# Redesigning a minibinder against a peptidase M15C domain-containing protein

Our target was a peptidase M15C domain-containing protein from a marine sediment metagenome.

Target sequence: MYAYGTSSSAKLLTAHHELQETFELALSWQIYDIVIIYGWRGEEIQNQAFLDGNSTKEWPDSKHNILGPDGKPLSDAVDYGPWCYVPKLGKMGIPWDDTHAFAVIGGILLAASMQLGHEATYGGDWDMDGLTTDQTLMDWGHFERMT

Starting binder: DDDEARRRRKIIRELRYRILNLIFDALDNPRDPADAVADILDFAERNGVDLEDVLELAERQAAMLIPDDNADIEREIVRAFREEVRARERRRRR

Computed backbone of the complex, before any changes:
Amino acid sequence: MYAYGTSSSAKLLTAHHELQETFELALSWQIYDIVIIYGWRGEEIQNQAFLDGNSTKEWPDSKHNILGPDGKPLSDAVDYGPWCYVPKLGKMGIPWDDTHAFAVIGGILLAASMQLGHEATYGGDWDMDGLTTDQTLMDWGHFERMT
Amino acid sequence: DDDEARRRRKIIRELRYRILNLIFDALDNPRDPADAVADILDFAERNGVDLEDVLELAERQAAMLIPDDNADIEREIVRAFREEVRARERRRRR
């Protein structure tokens, strides 16, 4: 039975409650297991992600950088990956070569957000033809609230 | 050689992905990382990647992706990489 581990839960808690609800509902359907890669990102991590080619934004311009009115993390975006058996590794992991798995989870998240009445969109810093992958550290899923 | 450059980029990308999978597994399933580290370093050696470059990559990815609350996990992963790289360097010199 799929459940968010301690680290994924902690990262998800740094996101807007609408994203938290969406990711919890999506996982509850038990279609795919999901790991959370990033919720909120601070200045140092955000700017390193920009330098590494994993984000198109410098701090504080990313939806990952947003703070609530109390000054605490309130990310409008969550980065994620599937967690499943990866045949070439012979064990559980993120199937980085399987863009279909990432897209399926994106669709599950969109369906969950629509059911909950939350406006959101699926997007990432990679493209499906792989043209930017040699400049990026990783190709992961990105799900964000629409404002 | 464009073919060789493309092949090298795919090797580095695969290496990054294997390190990422080790990190995310450790965050939710804490266990001794030694076997996974050895597998990654075996992959690097088979493909002619400098092991000090692998250690540097692992250190950076762990710092980027492991929250401060899990600093013990970060230290354990980095230590495992550092120790195994050093052990392999000693064997190679002898």

Every structure and binding effect here was computed, and none was measured.

## 1. Positions 17 and 27

We began by changing the binder's tyrosine 17 to isoleucine and leucine 27 to histidine, both in helix 1. Tyr17 had rested on the target's Trp96 and hydrogen-bonded to it and Asp139; Leu27 had touched the target's Ser7.

With these mutations, the binder's predicted hold loosened. His27 still met Ser7, and Ile17 lay against the target's Trp96 and Met138, but both hydrogen bonds vanished, which may explain the decline.

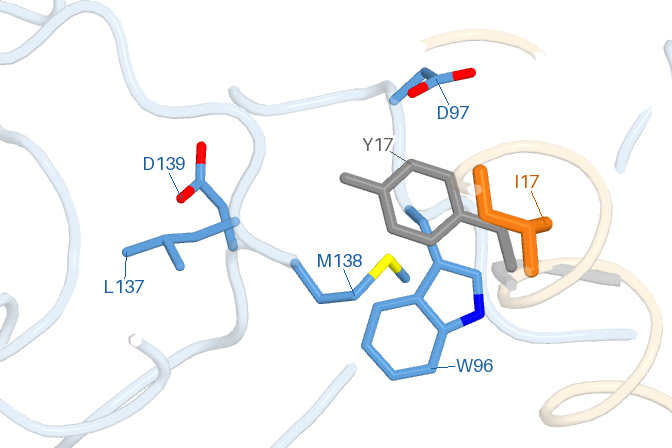
Tyrosine 17 to isoleucine near the target's Trp96, Met138 and Asp139, with the old side chain gray, the new one orange and target residues blue. Throughout, dashed lines are the polar contacts of just the one model drawn; the description keeps to bonds found in a majority of the models.

## 2. Positions 14 and 17

Back on the starting sequence, we changed glutamate 14 to proline and tyrosine 17 to glutamine. Glu14 had formed a salt bridge with the target's Lys88, while Tyr17 had engaged its Trp96 and Asp139.

If tested, this design was expected to trail the parent sequence. Gln17 kept Trp96 but lost Asp139, Pro14 made no lasting contact, and the binder shifted. Proline may also have strained the helix.

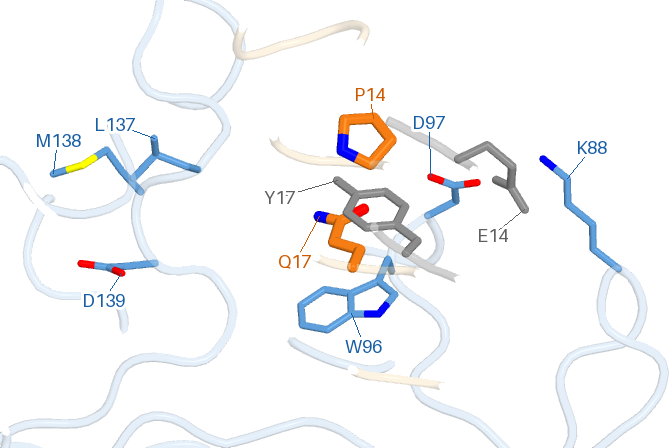
Glutamate 14 to proline and tyrosine 17 to glutamine, with the target's Lys88, Trp96 and Asp139.

## 3. Positions 17, 21 and 64

Next came tyrosine 17 to tryptophan, asparagine 21 to valine and methionine 64 to asparagine. Tyr17 and Asn21 had both hydrogen-bonded to the target's Trp96, and Asn21 also to its Ile94 backbone. Met64, in helix 3, had leaned on the target's Ile45 and Gln48.

The model said the interface weakened severely. It could not place the binder reliably, so I can't single out a cause among three disturbed sites.

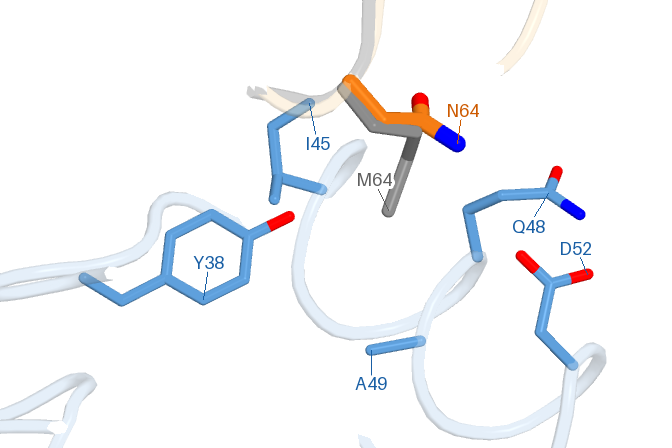
Methionine 64 to asparagine, overlaid on the earlier pose, near the target's Tyr38, Ile45 and Gln48.

## 4. Positions 13 and 29

Here we changed arginine 13 to lysine and asparagine 29 to tyrosine. Arg13 had no regular partner, and Asn29 had only grazed the target's Trp83.

One would have expected binding about as tight as the parent sequence's. Lys13 stayed free, and Tyr29 settled against Trp83, but the binder's Phe24 lost that same ring, perhaps cancelling the gain. We kept neither mutation.

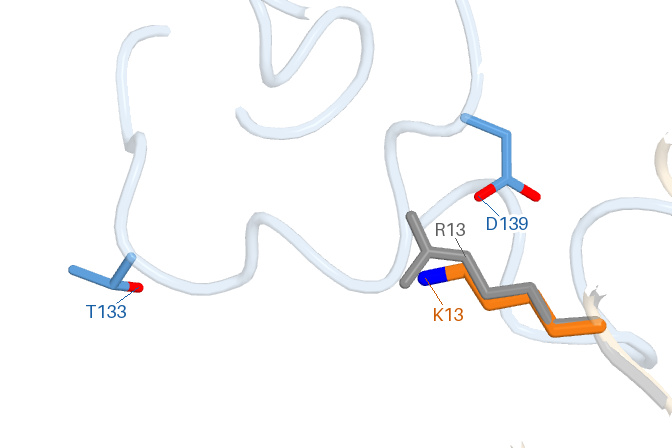
Arginine 13 to lysine, with the target's Thr133 and Asp139.

## 5. Positions 21, 27 and 36

We then tried asparagine 21 to tyrosine, leucine 27 to tryptophan and alanine 36 to glutamine. Asn21 had nestled against the target's Leu89, Gly93 and Ile94, Leu27 had met its Ser7, and Ala36, in helix 2, had brushed its Lys91.

Predicted binding after these mutations was sharply reduced, and no trustworthy pose emerged. All three side chains grew, so crowding was plausible, particularly in the close quarters around position 21.

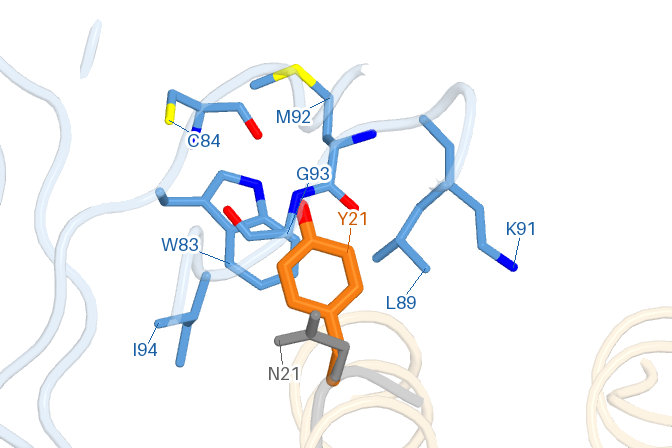
Asparagine 21 to tyrosine, superimposed on the earlier pose, beside the target's Leu89, Gly93 and Ile94.

## 6. Positions 60 and 70

Further along the binder, we changed arginine 60 to lysine and asparagine 70 to phenylalanine. Arg60, in helix 3, had paired with the target's Asp52; Asn70, in a loop, had scarcely reached its Ser7.

With this pair, the modelled hold tightened. Lys60 preserved the salt bridge and added contact with the target's Gln48, while Phe70 covered its Thr6, Ser7 and Ala10. An aromatic face could plausibly bury those small helical residues, though either mutation may have helped. This became the parent sequence.

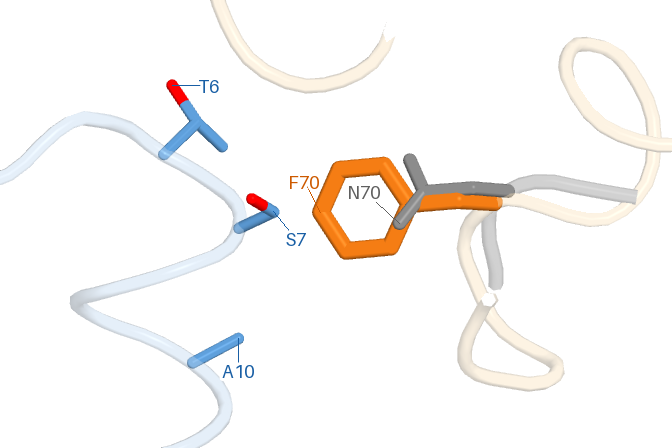
Asparagine 70 to phenylalanine, with the target's Thr6, Ser7 and Ala10.

## 7. Positions 21 and 24

Now consider asparagine 21 to serine and phenylalanine 24 to leucine. Asn21 had hydrogen-bonded to the target's Ile94 and Trp96, and Phe24 had sat among its Val35, Ile37, Trp83 and Ile94.

In a test, this design was predicted to fall far behind the parent sequence. Its placement was uncertain. Leucine is hydrophobic too, but may have been too small to fill that patch.

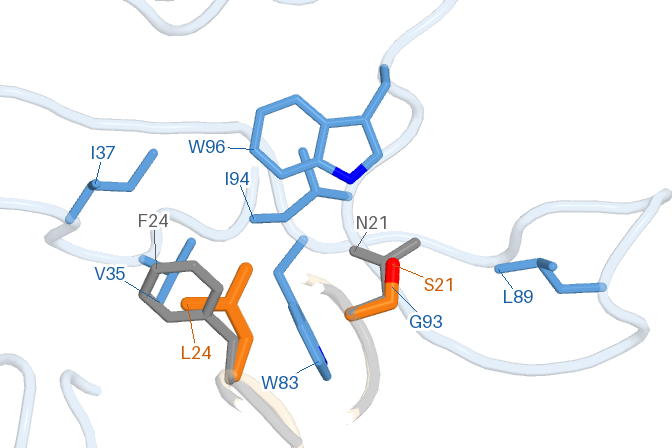
Asparagine 21 to serine and phenylalanine 24 to leucine, laid onto the earlier pose, with the target's Ile37, Trp83 and Ile94.

## 8. Positions 17, 21 and 24

This design combined tyrosine 17 to proline with asparagine 21 to serine and phenylalanine 24 to leucine. The original residues had lined one helical face, spanning the target's Trp96, Ile94 and Ile37.

The model again reported a much weaker interface, without a dependable pose. The other two mutations had already done that together, so we learned little about proline.

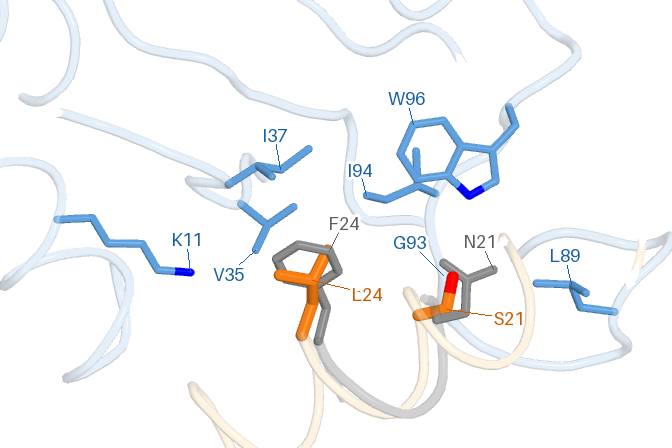
Asparagine 21 to serine and phenylalanine 24 to leucine, near the target's Ile37, Ile94 and Trp96.

## 9. Positions 17, 18 and 70

We next changed tyrosine 17 to proline, arginine 18 to glutamate and phenylalanine 70 to aspartate. On the target, Tyr17 had contacted Trp96 and Asp139, Arg18 had touched Leu89, and Phe70 had covered Thr6, Ser7 and Ala10.

One would have expected far weaker binding than the parent sequence's. The pose moved: Pro17 and Glu18 still touched Trp96 and Leu89, but the Asp139 bond disappeared and Asp70 found no stable partner. Helix distortion and lost aromatic packing were both plausible causes.

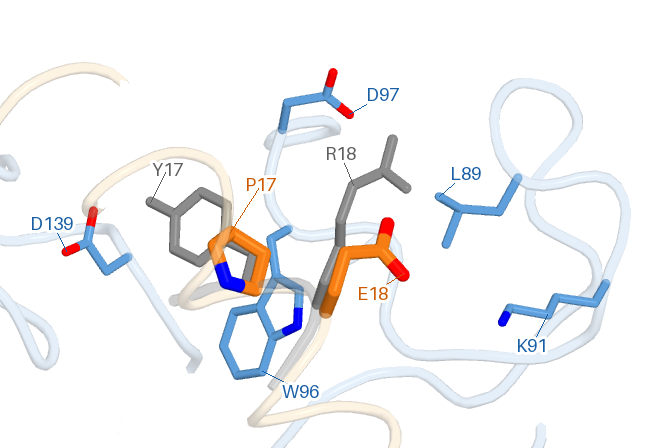
Tyrosine 17 to proline and arginine 18 to glutamate, with the target's Leu89, Trp96 and Asp139.

## 10. Positions 24 and 27

What about phenylalanine 24 to tyrosine, with leucine 27 to valine? Phe24 had occupied the target's Val35, Ile37, Trp83 and Ile94 patch, and Leu27 had rested on its Ser7.

Computed binding dropped steeply. Val27 kept Ser7. Tyr24 hydrogen-bonded to the Ile37 backbone but lost Val35 and Trp83, so accommodating the hydroxyl may have cost more than the bond repaid.

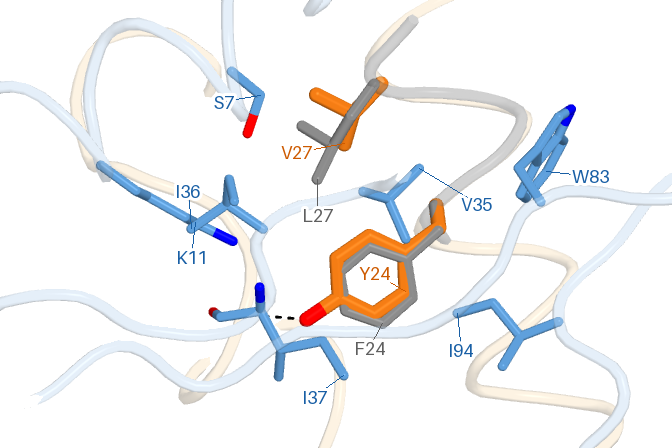
Phenylalanine 24 to tyrosine and leucine 27 to valine, with the target's Ser7, Val35, Ile37 and Trp83.

## 11. Positions 21, 25 and 29

Here the mutations were asparagine 21 to serine, aspartate 25 to glycine and asparagine 29 to histidine. Asn21 had bonded to the target's Ile94 and Trp96, Asp25 had pressed on its Trp83, and Asn29 had no persistent contact.

The predicted hold was about unchanged, so the parent sequence stayed. Ser21 retained the Ile94 backbone bond, Gly25 only skimmed Trp83, and His29 packed against and hydrogen-bonded to that ring. Serine's tolerance here pointed toward Leu24 as design 7's problem, although His29 might have compensated.

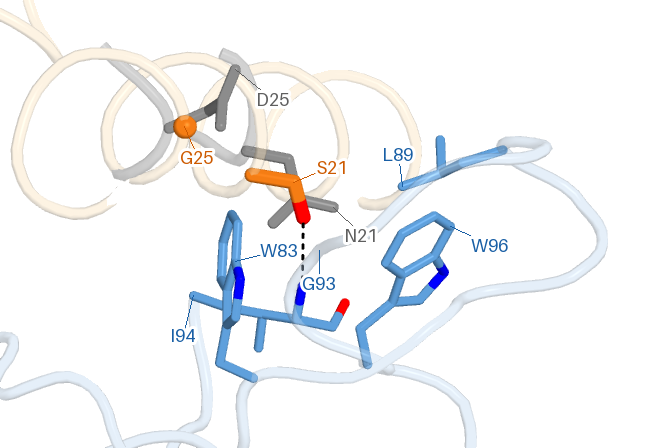
Asparagine 21 to serine and aspartate 25 to glycine, with the target's Trp83, Ile94 and Trp96.

## 12. Positions 9 and 27

We then changed arginine 9 to aspartate and leucine 27 to valine. Arg9 had formed a salt bridge with the target's Asp134, and Leu27 had touched its Ser7.

If tested, this design was expected to finish level with the parent sequence, and it was set aside. Asp9 lost the apparently dispensable bridge, while Val27 kept Ser7. That made Tyr24 the likelier liability in design 10.

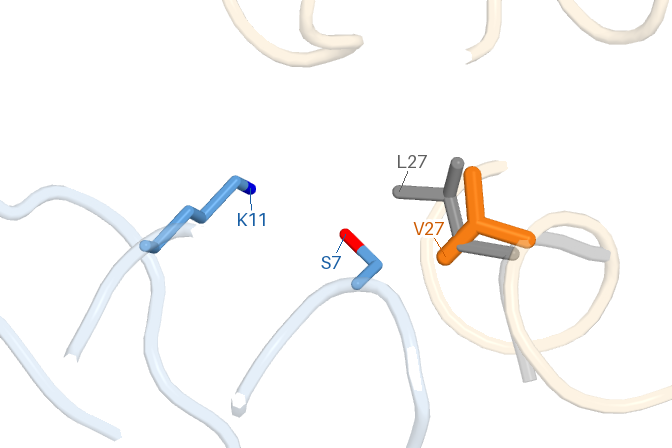
Leucine 27 to valine, beside the target's Ser7 and Lys11.

## 13. Positions 14 and 67

Next were glutamate 14 to histidine and proline 67 to tryptophan. Glu14 had paired with the target's Lys88, and Pro67, in a loop, had lain against its Lys11.

The model said the interface weakened greatly. His14 hardly reached Lys88. Trp67 still met Lys11, but the binder's Met64 came away from the target's Ile45 and Gln48. The missing salt bridge, the bulky ring or both could have been responsible.

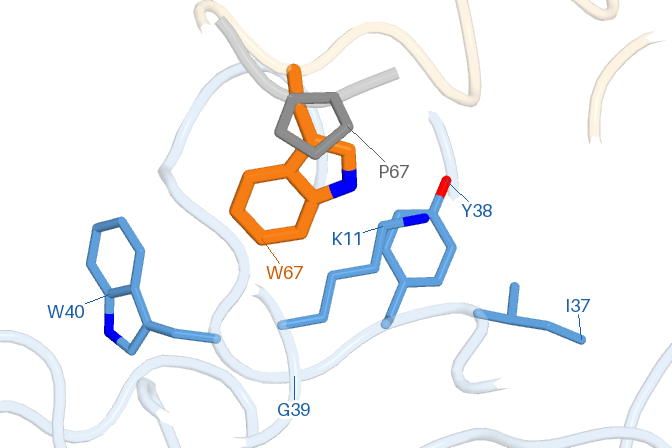
Proline 67 to tryptophan, with the target's Lys11, Tyr38 and Trp40.

## 14. Positions 29, 63 and 67

We changed asparagine 29 to tyrosine, alanine 63 to histidine and proline 67 to leucine. Asn29 had lacked a steady partner, Ala63 had just brushed the target's Ile45, and Pro67 had contacted its Lys11.

One would have expected tighter binding than the parent sequence's. Tyr29 hydrogen-bonded to the target's Asp33 and packed against its Val35 and Trp83. His63 bonded to the target's Glu44, and Leu67 spanned its Ala10 and Lys11. The broader interface probably helped, though Tyr29 had brought no net gain in design 4. All three mutations went forward.

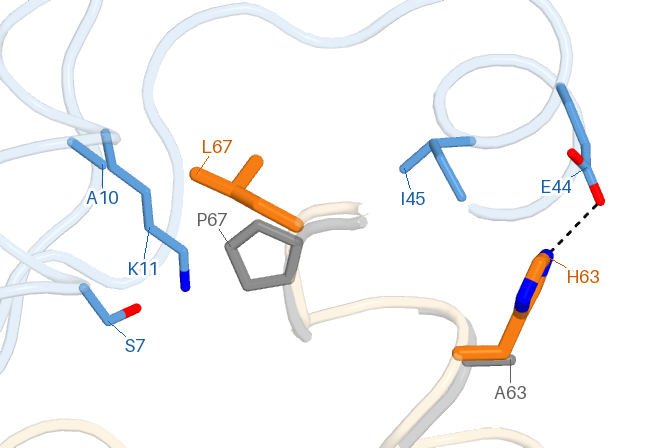
Alanine 63 to histidine and proline 67 to leucine, with the target's Ala10, Lys11 and Glu44.

## 15. Positions 20 and 25

On that new parent sequence, we changed leucine 20 to isoleucine and aspartate 25 to glycine. Leu20 had rested on the target's Trp96, and Asp25 on its Trp83.

Predicted binding improved, and we kept both. Ile20 stayed on Trp96, Gly25 made only glancing contact with Trp83, and the binder's Phe24 traded the target's Ile94 for Ile36. These contacts didn't clearly explain the gain.

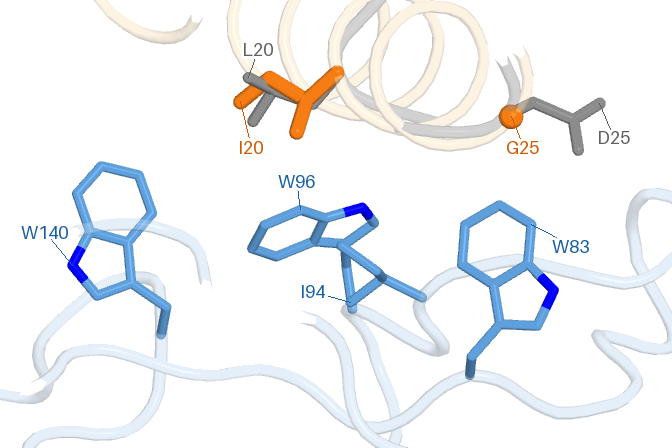
Leucine 20 to isoleucine and aspartate 25 to glycine, with the target's Trp83 and Trp96.

## What this target wanted from a binder

Design 15 was the best overall, carrying the mutations from designs 6, 14 and 15. It had a confidently modelled interface and was predicted to bind far better than the start.

Final binder: DDDEARRRRKIIRELRYRIINLIFGALDYPRDPADAVADILDFAERNGVDLEDVLELAEKQAHMLILDDFADIEREIVRAFREEVRARERRRRR

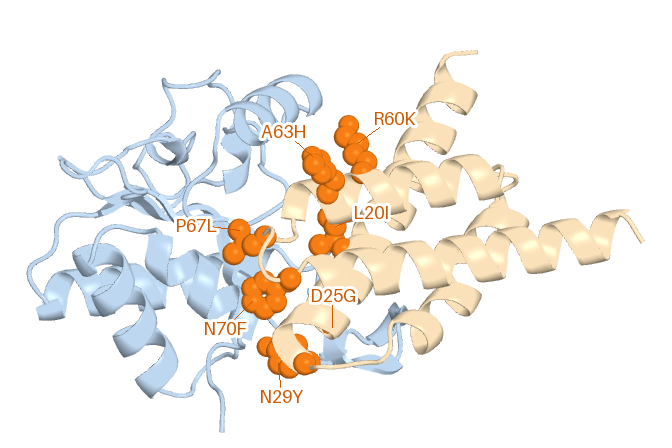
The final complex, with the target pale blue, the binder pale orange and side chains differing from the start as orange spheres.

So what did the predictions favor? In helix 1, they favored Phe24 against the target's Ile37 and Trp83, Tyr17 linking its Trp96 and Asp139, and Glu14 opposite its Lys88. Position 21 suited a small polar side chain able to bond to the target's Ile94 backbone, and position 20 an aliphatic one against its Trp96.

Around that core, the favored binder placed Tyr29 by the target's Trp83, with glycine at 25. In helix 3, Lys60 and His63 met the target's Asp52 and Glu44, while Met64 lay on its Ile45. The hydrophobic Leu67 and Phe70 covered the target's helix from Thr6 to Lys11.

The predictions argued against replacing Phe24 or Tyr17, putting proline in helix 1, or using large aromatics at 21 or 67. Because mutations always came in groups, each of these preferences remained an inference.